The target is an EfeO-type cupredoxin-like domain-containing protein from Ignavibacteria, and the sequence used may be a single domain of it. The binder is a 121-residue nanobody, numbered sequentially along its chain.

Target sequence: MKNLIFVFSFFFFSGMLYAQADTTIILNEDVENFAVPEELEIEVGKTVKFMTTGAEFRILILDAFDIFENEDSNVTIDLNSDSPESAIYKLKKRATSIEKIYFIFCITNNTWIEAPPRIVLNAAR

Starting nanobody: QVQLVESGGGLVQAGGSLRLSCAASGYILSIIEAGWFRQAPGKEREGVAAMMPVVGFTLYADSVKGRFTISRDKGKNTVYLQMDSLKPEDTATYYCAAFIEIGPNRYENHWGQGTQVTVSS

Co-folded model of the target and the binder:
């Protein structure tokens, strides 16, 4: 009895802790701007991931080093039903706030967005 | 102040080719993305081809893949659609669209007025 409960506790913790980001941006082909929220306000040092509800998307973030730690100049994220979640991105520590627009292609519908979504990175207080 | 003007449409027999041009005029710092859409009478407008020049990304609708090629002139603000092996189903008004940078962190989305492509059987 005691050993069985202990095994369940370890399995639950190890399985659940690696999947979490502080915030998830949801991509959906039926919403305006394809992203929910279309404007994400988030603090430095927090984490974000992108997730599709099923449609295939390509996301392009130009000059991602402006807002994300350990990123190169441009980031491309491909999401589909087989790979519905992105890597987890950590927001860069900054003294000043910054706003970053990013671009979404809905490959399923062969459409792209007129008004791109954005991340508003607020400096820590 | 930025304008997109399509040209190169016309009447062609099935199996023929056309080359569409989309010329951008006005002040443009850079082209972030550009693409071609089409709309046949009684149908919804659909994406045909798109590109993001900075990262060399291109995308084609399945119905045109292998037959159409999007490209740009590096020395000009002009985007092209080479259309080969044309079919009657390709008959539509073709529109170019571009998302452009007009200043630091300032962007505009523009559409052309369209050019007619008619493919006879």
């Amino acid at each position: 009895m005691k050993n069985l409960i202990f095994v369940f506790s370890f399995f639950f913790f190890s399985g659940m802790l690696y999947a979490q980001a502080d915030t998830t941006i949801i991509l959906n082909e039926d919403v305006e701007n394809f992203a929910v929220p279309e404007e994400l306000e988030i603090e430095v040092g927090k984490t974000v991931k992108f997730m599709t509800t099923g449609a295939e998307f390509r996301i392009l973030i130009l000059d991602a080093f402006d807002i994300f730690e350990n990123e190169d100049s441009n980031v491309t994220i491909d999401l589909n039903s087989d790979s519905p979640e992105s890597a987890i991105y950590k927001l860069k520590k900054r003294a000043t706030s910054i706003e970053k627009i990013y671009f979404i292609f809905c490959i399923t519908n062969n459409t792209w967005i007129e008004a791109p979504p954005r991340i508003v990175l607020n400096a820590a207080r | 102040q930025v304008q997109l003007v399509e040209s190169g449409g016309g009447l062609v027999q099935a199996g023929g080719s056309l080359r569409l041009s989309c010329a951008a005029s006005g002040y443009i710092l850079s082209i972030i993305e550009a693409g071609w859409f089409r709309q046949a009478p009684g149908k919804e407008r659909e994406g045909v081809a798109a590109m993001m020049p900075v990262v060399g990304f291109t995308l084609y609708a399945d119905s045109v893949k292998g037959r159409f090629t999007i490209s740009r002139d590096k020395g000009k603000n002009t985007v092209y659609l080479q259309m080969d092996s044309l079919k009657p189903e390709d008959t539509a008004t073709y529109y170019c669209a571009a998302f452009i940078e007009i200043g630091p962190n300032r962007y505009e989305n523009h559409w052309g007025q369209g050019t007619q492509v008619t493919v006879s059987s």

The target site consists mainly of strands, bearing Arg58, Leu60, Thr76, Ile101, Phe103, Phe105, Asn110, Thr111 and Trp112. Helical Ile107 and Asn109 and loop residues Leu62, Asn74, Ile113, Glu114 and Pro116 complete it. All structures and effects described here come from computation, not experiment. Each design is compared with the template, the best sequence up to that point.

The first design carries Phe57→Tyr in CDR2. The starting nanobody has no reliably modelled position on the target, so the old residue has no assignable contacts. The replacement ranks lower. Its placement is also uncertain, leaving the difference unexplained.

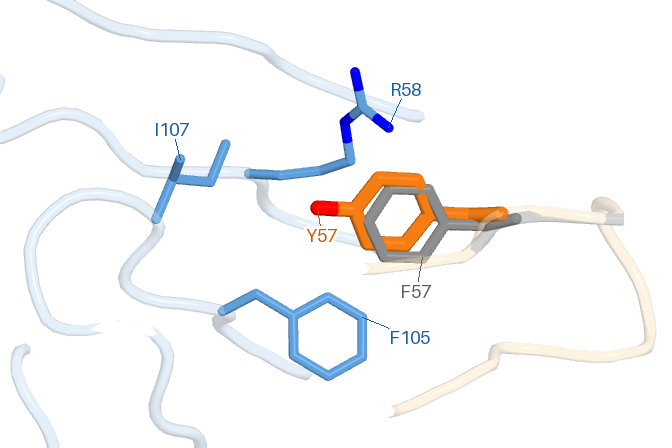
Phe57→Tyr near target Arg58, Phe105 and Ile107, with the old side chain gray, the new one orange and target residues blue. Here and below, any dashes link polar atoms that lie close in one sampled model; the text goes by what most predictions agree on, which may be fewer bonds.

Asn109→Leu, in CDR3, is also made on the starting sequence, with no known contacts. The calculation favors it, and it becomes the template. The nanobody now has a defined placement, with leucine against target Glu114, although that contact alone hardly explains the change.

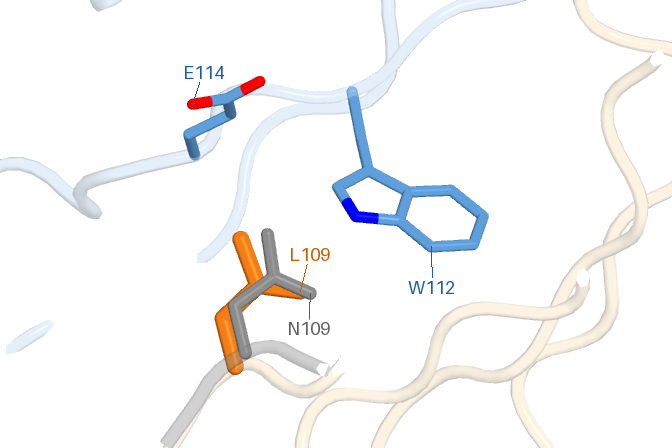
Asn109→Leu with target Trp112 and Glu114.

Leu59→Phe replaces a CDR2 residue that rests on target Phe105 and Ile107. The rank is essentially unchanged, and the template stays. Phenylalanine keeps these partners and reaches target Arg58, so extra nonpolar bulk apparently offers little here.

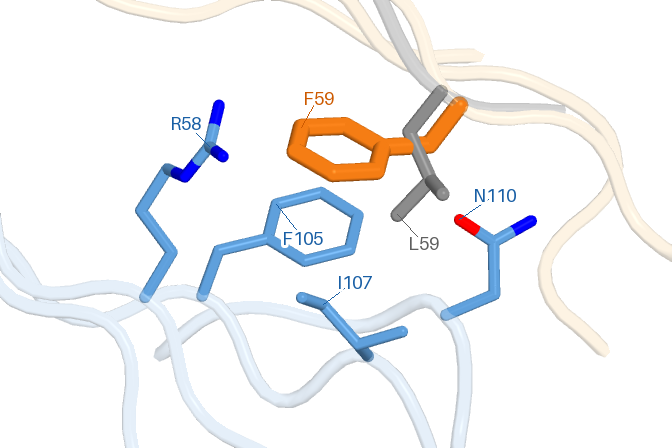
Leu59→Phe with target Arg58, Phe105, Ile107 and Asn110.

Phe99→Tyr adds a hydroxyl to a CDR3 ring touching target Phe103, Trp112, Ile113, Glu114 and Pro116. This design ranks level with the template and is not kept. Tyrosine exchanges packing against Glu114 for a hydrogen bond to its backbone, which may only repay the cost of taking the hydroxyl out of water.

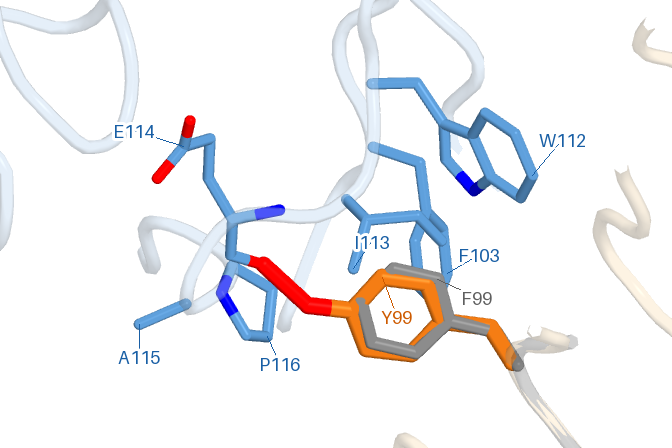
Phe99→Tyr with target Phe103, Trp112, Ile113, Glu114 and Pro116.

Tyr107→Leu removes a CDR3 ring that lies against target Ile101 and Phe103. It is strongly disfavored. The nanobody no longer docks reliably, suggesting that hydrophobicity alone cannot stand in for the ring.

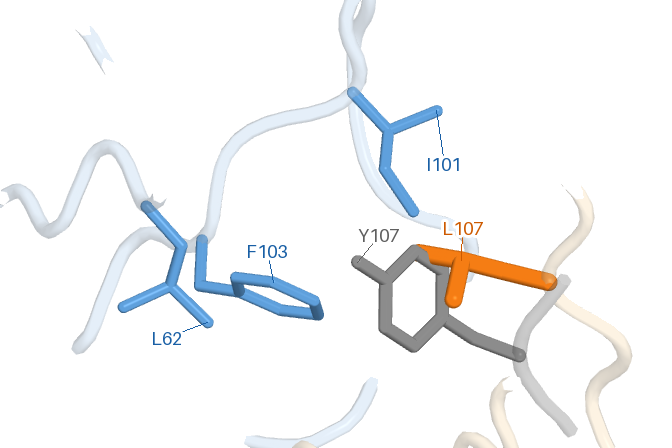
Tyr107→Leu with target Leu62, Ile101 and Phe103.

Tyr107→Gln puts a flexible amide in place of the same ring on target Ile101 and Phe103. The design ranks far lower. Its placement is uncertain, probably because glutamine offers no broad, flat face to these nonpolar residues.

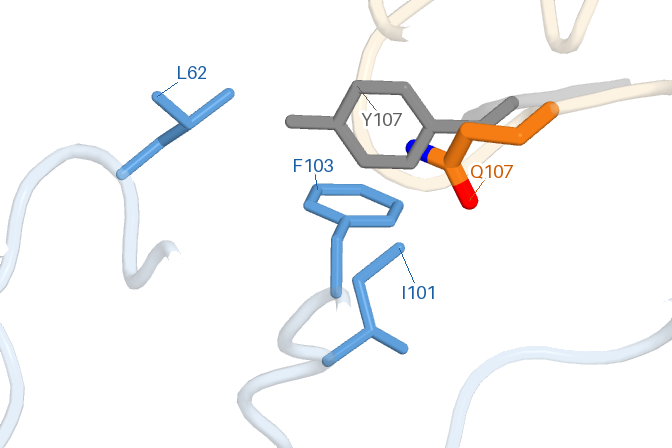
Tyr107→Gln with target Leu62, Ile101 and Phe103.

Phe57→Ile alters a CDR2 residue that, in this template, contacts target Arg58 and Phe105. The calculation disfavors it. No dependable placement remains. An aromatic ring can lie against both arginine and phenylalanine, which branched isoleucine presumably does less well.

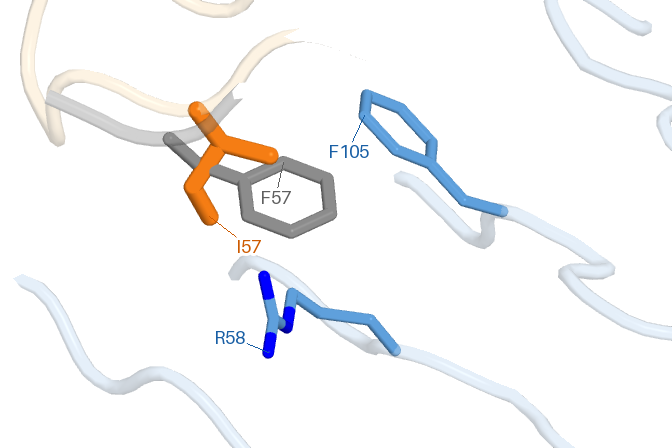
Phe57→Ile with target Arg58 and Phe105.

Tyr107→Ser trades the ring on target Ile101 and Phe103 for a small hydroxyl side chain. It ranks far below the template. The docking is again unresolved, and the three replacements together point to a need for tyrosine's size and aromatic shape.

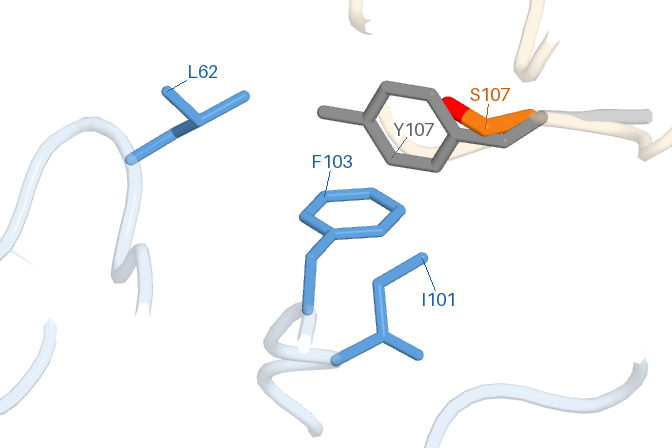
Tyr107→Ser laid onto the earlier design's pose, with target Leu62, Ile101 and Phe103.

Leu59→Asn introduces a polar group where leucine meets target Phe105 and Ile107. It ranks higher and is carried forward. Asparagine still touches Phe105 and hydrogen-bonds to target Asn110. The backbone of binder Val48 also bonds to Asn110, while binder Met52 reaches target Arg58 and binder Tyr107 reaches target Leu62. A compact polar residue probably lets this edge of the nanobody settle against Asn110.

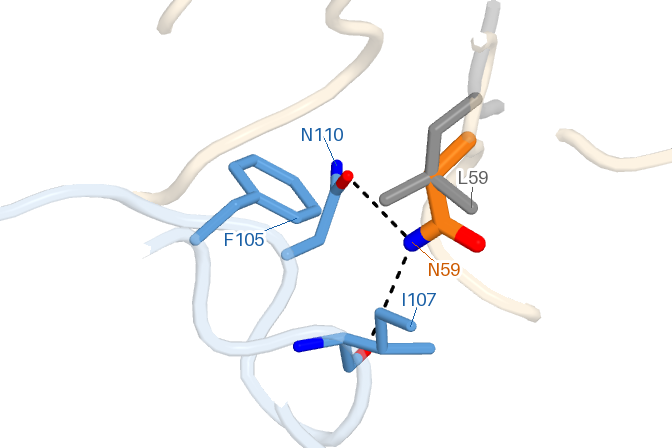
Leu59→Asn with target Phe105, Ile107 and Asn110.

Asn59→Trp replaces that amide, which touches target Phe105 and bonds to Asn110, with a large ring. The result is a lower rank. Tryptophan contacts both residues but makes no hydrogen bond. The backbone bonds from binder Gly47 and Val48 to Asn110 disappear, as does the contact of binder Phe57 with target Ile107, suggesting that the bulk pushes the surfaces apart.

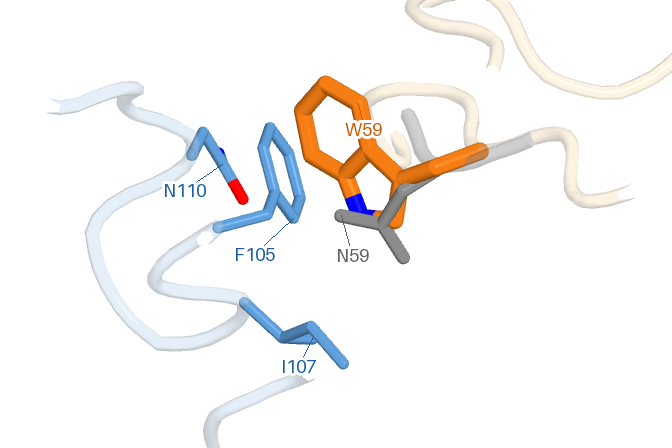
Asn59→Trp with target Phe105, Ile107 and Asn110.

Leu109→Asn restores the original CDR3 residue where leucine leans on target Glu114. The calculation favors the reversal, which becomes the template. Asparagine keeps that contact and hydrogen-bonds to target Trp112. Binder Phe37, Ala97 and Trp111 gain contacts with target Thr111, Trp112 and Glu114, respectively, while binder Ile32 and Tyr107 leave target Leu62. Since leucine ranks higher in the starting sequence, the preference appears to depend on context: asparagine's bond may pay off only once binder Asn59 helps seat the nanobody.

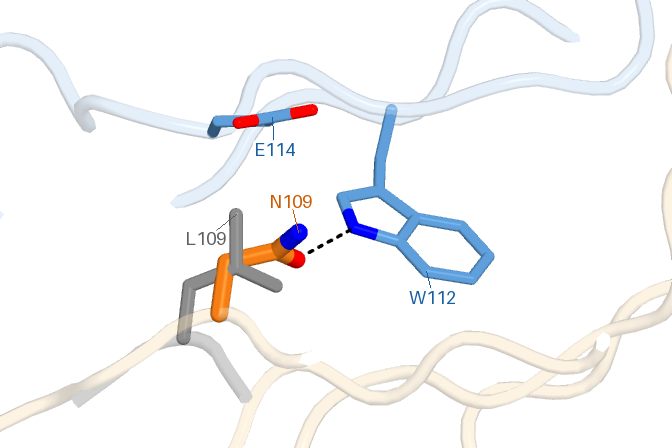
Leu109→Asn with target Trp112 and Glu114.

Val55→Gly removes a CDR2 side chain that touches target Thr76. This design is heavily disfavored. Glycine makes no persistent contact, and binder Phe37 loses target Thr111. The effect is large for so small a contact, so added loop flexibility may contribute.

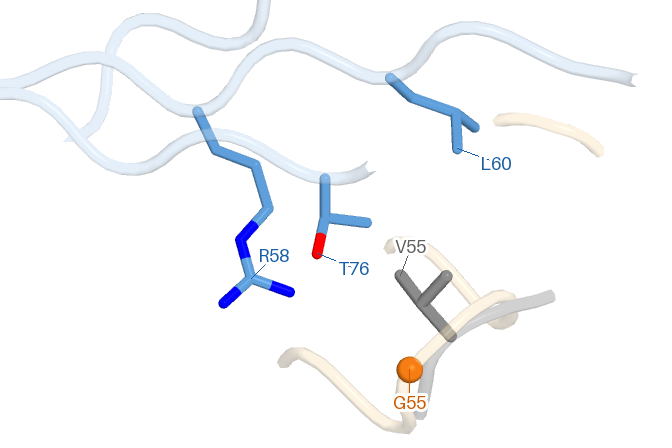
Val55→Gly with target Arg58, Leu60 and Thr76.

Ala97→Val enlarges a residue at the base of CDR3 that abuts target Trp112. It ranks lower. Valine retains the contact, and binder Ala50 also meets Trp112. The contacts do not explain the decline, though the branched side chain may crowd the ring.

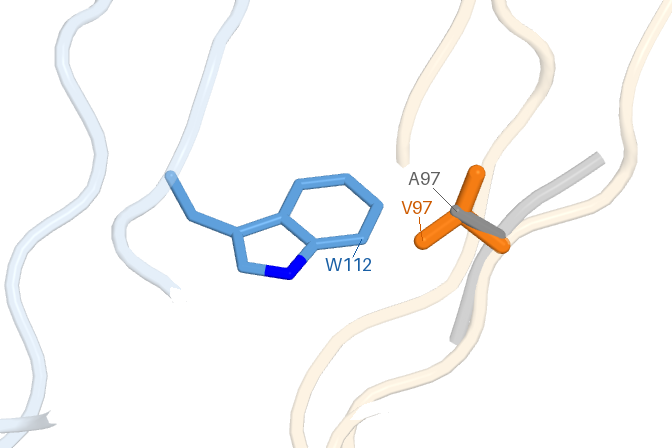
Ala97→Val with target Trp112.

Phe99→Leu replaces a ring that now touches target Phe103, Trp112 and Pro116. The design moves above the template and succeeds it. Leucine keeps Phe103 and Pro116 but gives up Trp112. With no contact gained, the reason is unclear; a smaller hydrophobic group may simply fit more easily.

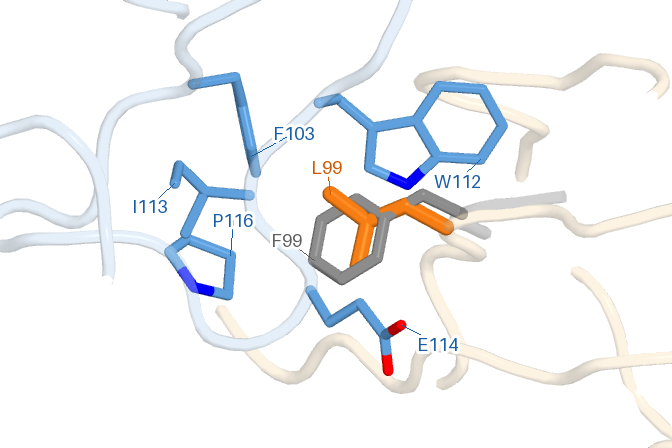
Phe99→Leu with target Phe103, Trp112, Ile113, Glu114 and Pro116.

Glu33→Leu removes a CDR1 charge lying against target Trp112. The replacement is favored and retained. Leucine contacts both target Phe105 and Trp112, and binder Ala50 joins it on Trp112. Binder Leu99 shifts from target Pro116 to Ile113, and binder Asn109 gains a bond to the Ile113 backbone as its contacts with target Glu114 loosen. A nonpolar side chain likely suits this aromatic patch better than a carboxylate, which is costly to bury.

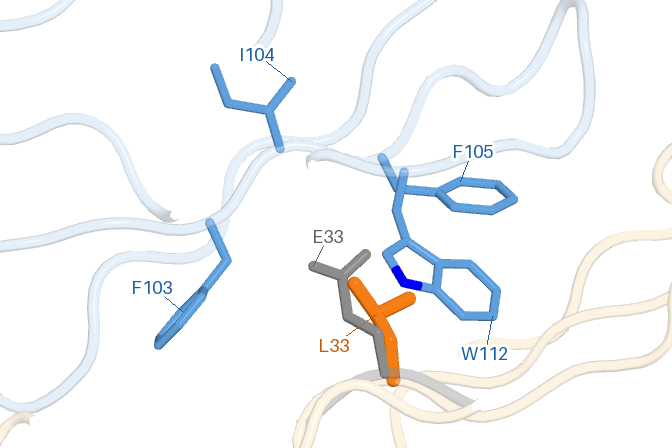
Glu33→Leu with target Phe103, Ile104, Phe105 and Trp112.

Asn59→Ser shortens a residue that touches target Phe105 and now bonds to both Asn110 and the Ile107 backbone. The calculation shows no clear preference, so asparagine stays. Serine loses the backbone bond but keeps the other contacts, while binder Leu99 and Asn109 rearrange theirs. The bond to Asn110 therefore seems the more important one.

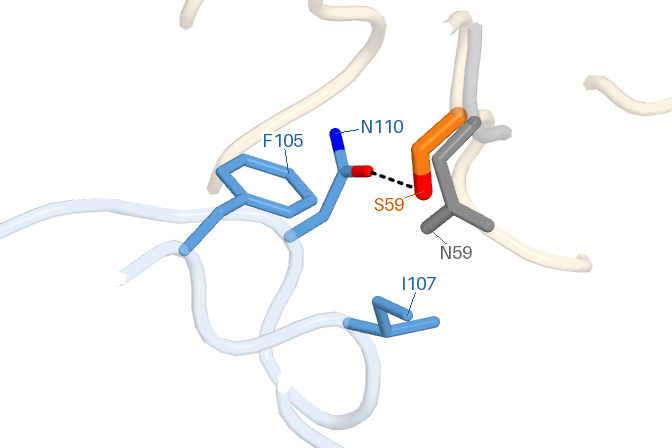
Asn59→Ser with target Phe105, Ile107 and Asn110.

The best design overall combines Glu33→Leu, Leu59→Asn and Phe99→Leu, with binder position 109 back at asparagine. It ranks far above the starting nanobody and has a confidently predicted interface.

Final nanobody: QVQLVESGGGLVQAGGSLRLSCAASGYILSIILAGWFRQAPGKEREGVAAMMPVVGFTNYADSVKGRFTISRDKGKNTVYLQMDSLKPEDTATYYCAALIEIGPNRYENHWGQGTQVTVSS

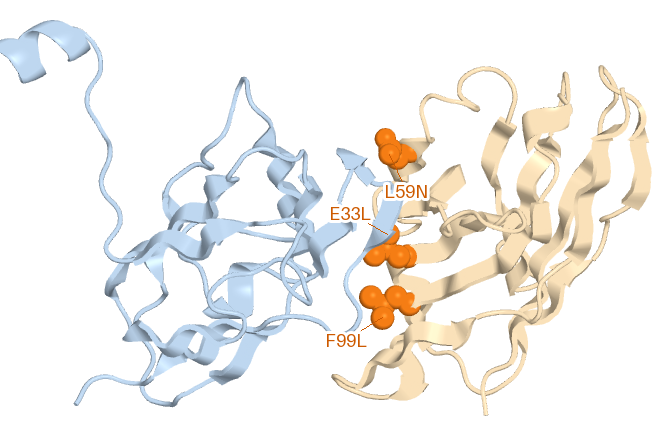
The whole final complex, with the target pale blue, the binder pale orange and side chains that differ from the start as orange spheres.

The predictions favor a binder that covers the target's aromatic residues with well-sized nonpolar groups and forms hydrogen bonds at the margins. Binder Tyr107 supplies a ring for target Ile101 and Phe103, and binder Phe57 supplies one for target Arg58 and Phe105. Leucines suit binder positions 33 and 99, covering target Phe105 with Trp112 and Phe103 with Ile113, respectively. Binder Val55 serves target Thr76, and binder position 97 is better kept as alanine beside target Trp112. At the margins, asparagine or serine at binder position 59 bonds to target Asn110, alongside the framework backbone. With Asn59 present, binder position 109 prefers asparagine, which bonds to target Trp112 and the neighboring backbone. The predictions argue against losing the ring at binder positions 57 or 107, glycine at 55, glutamate at 33, and added bulk such as tryptophan at 59 or valine at 97.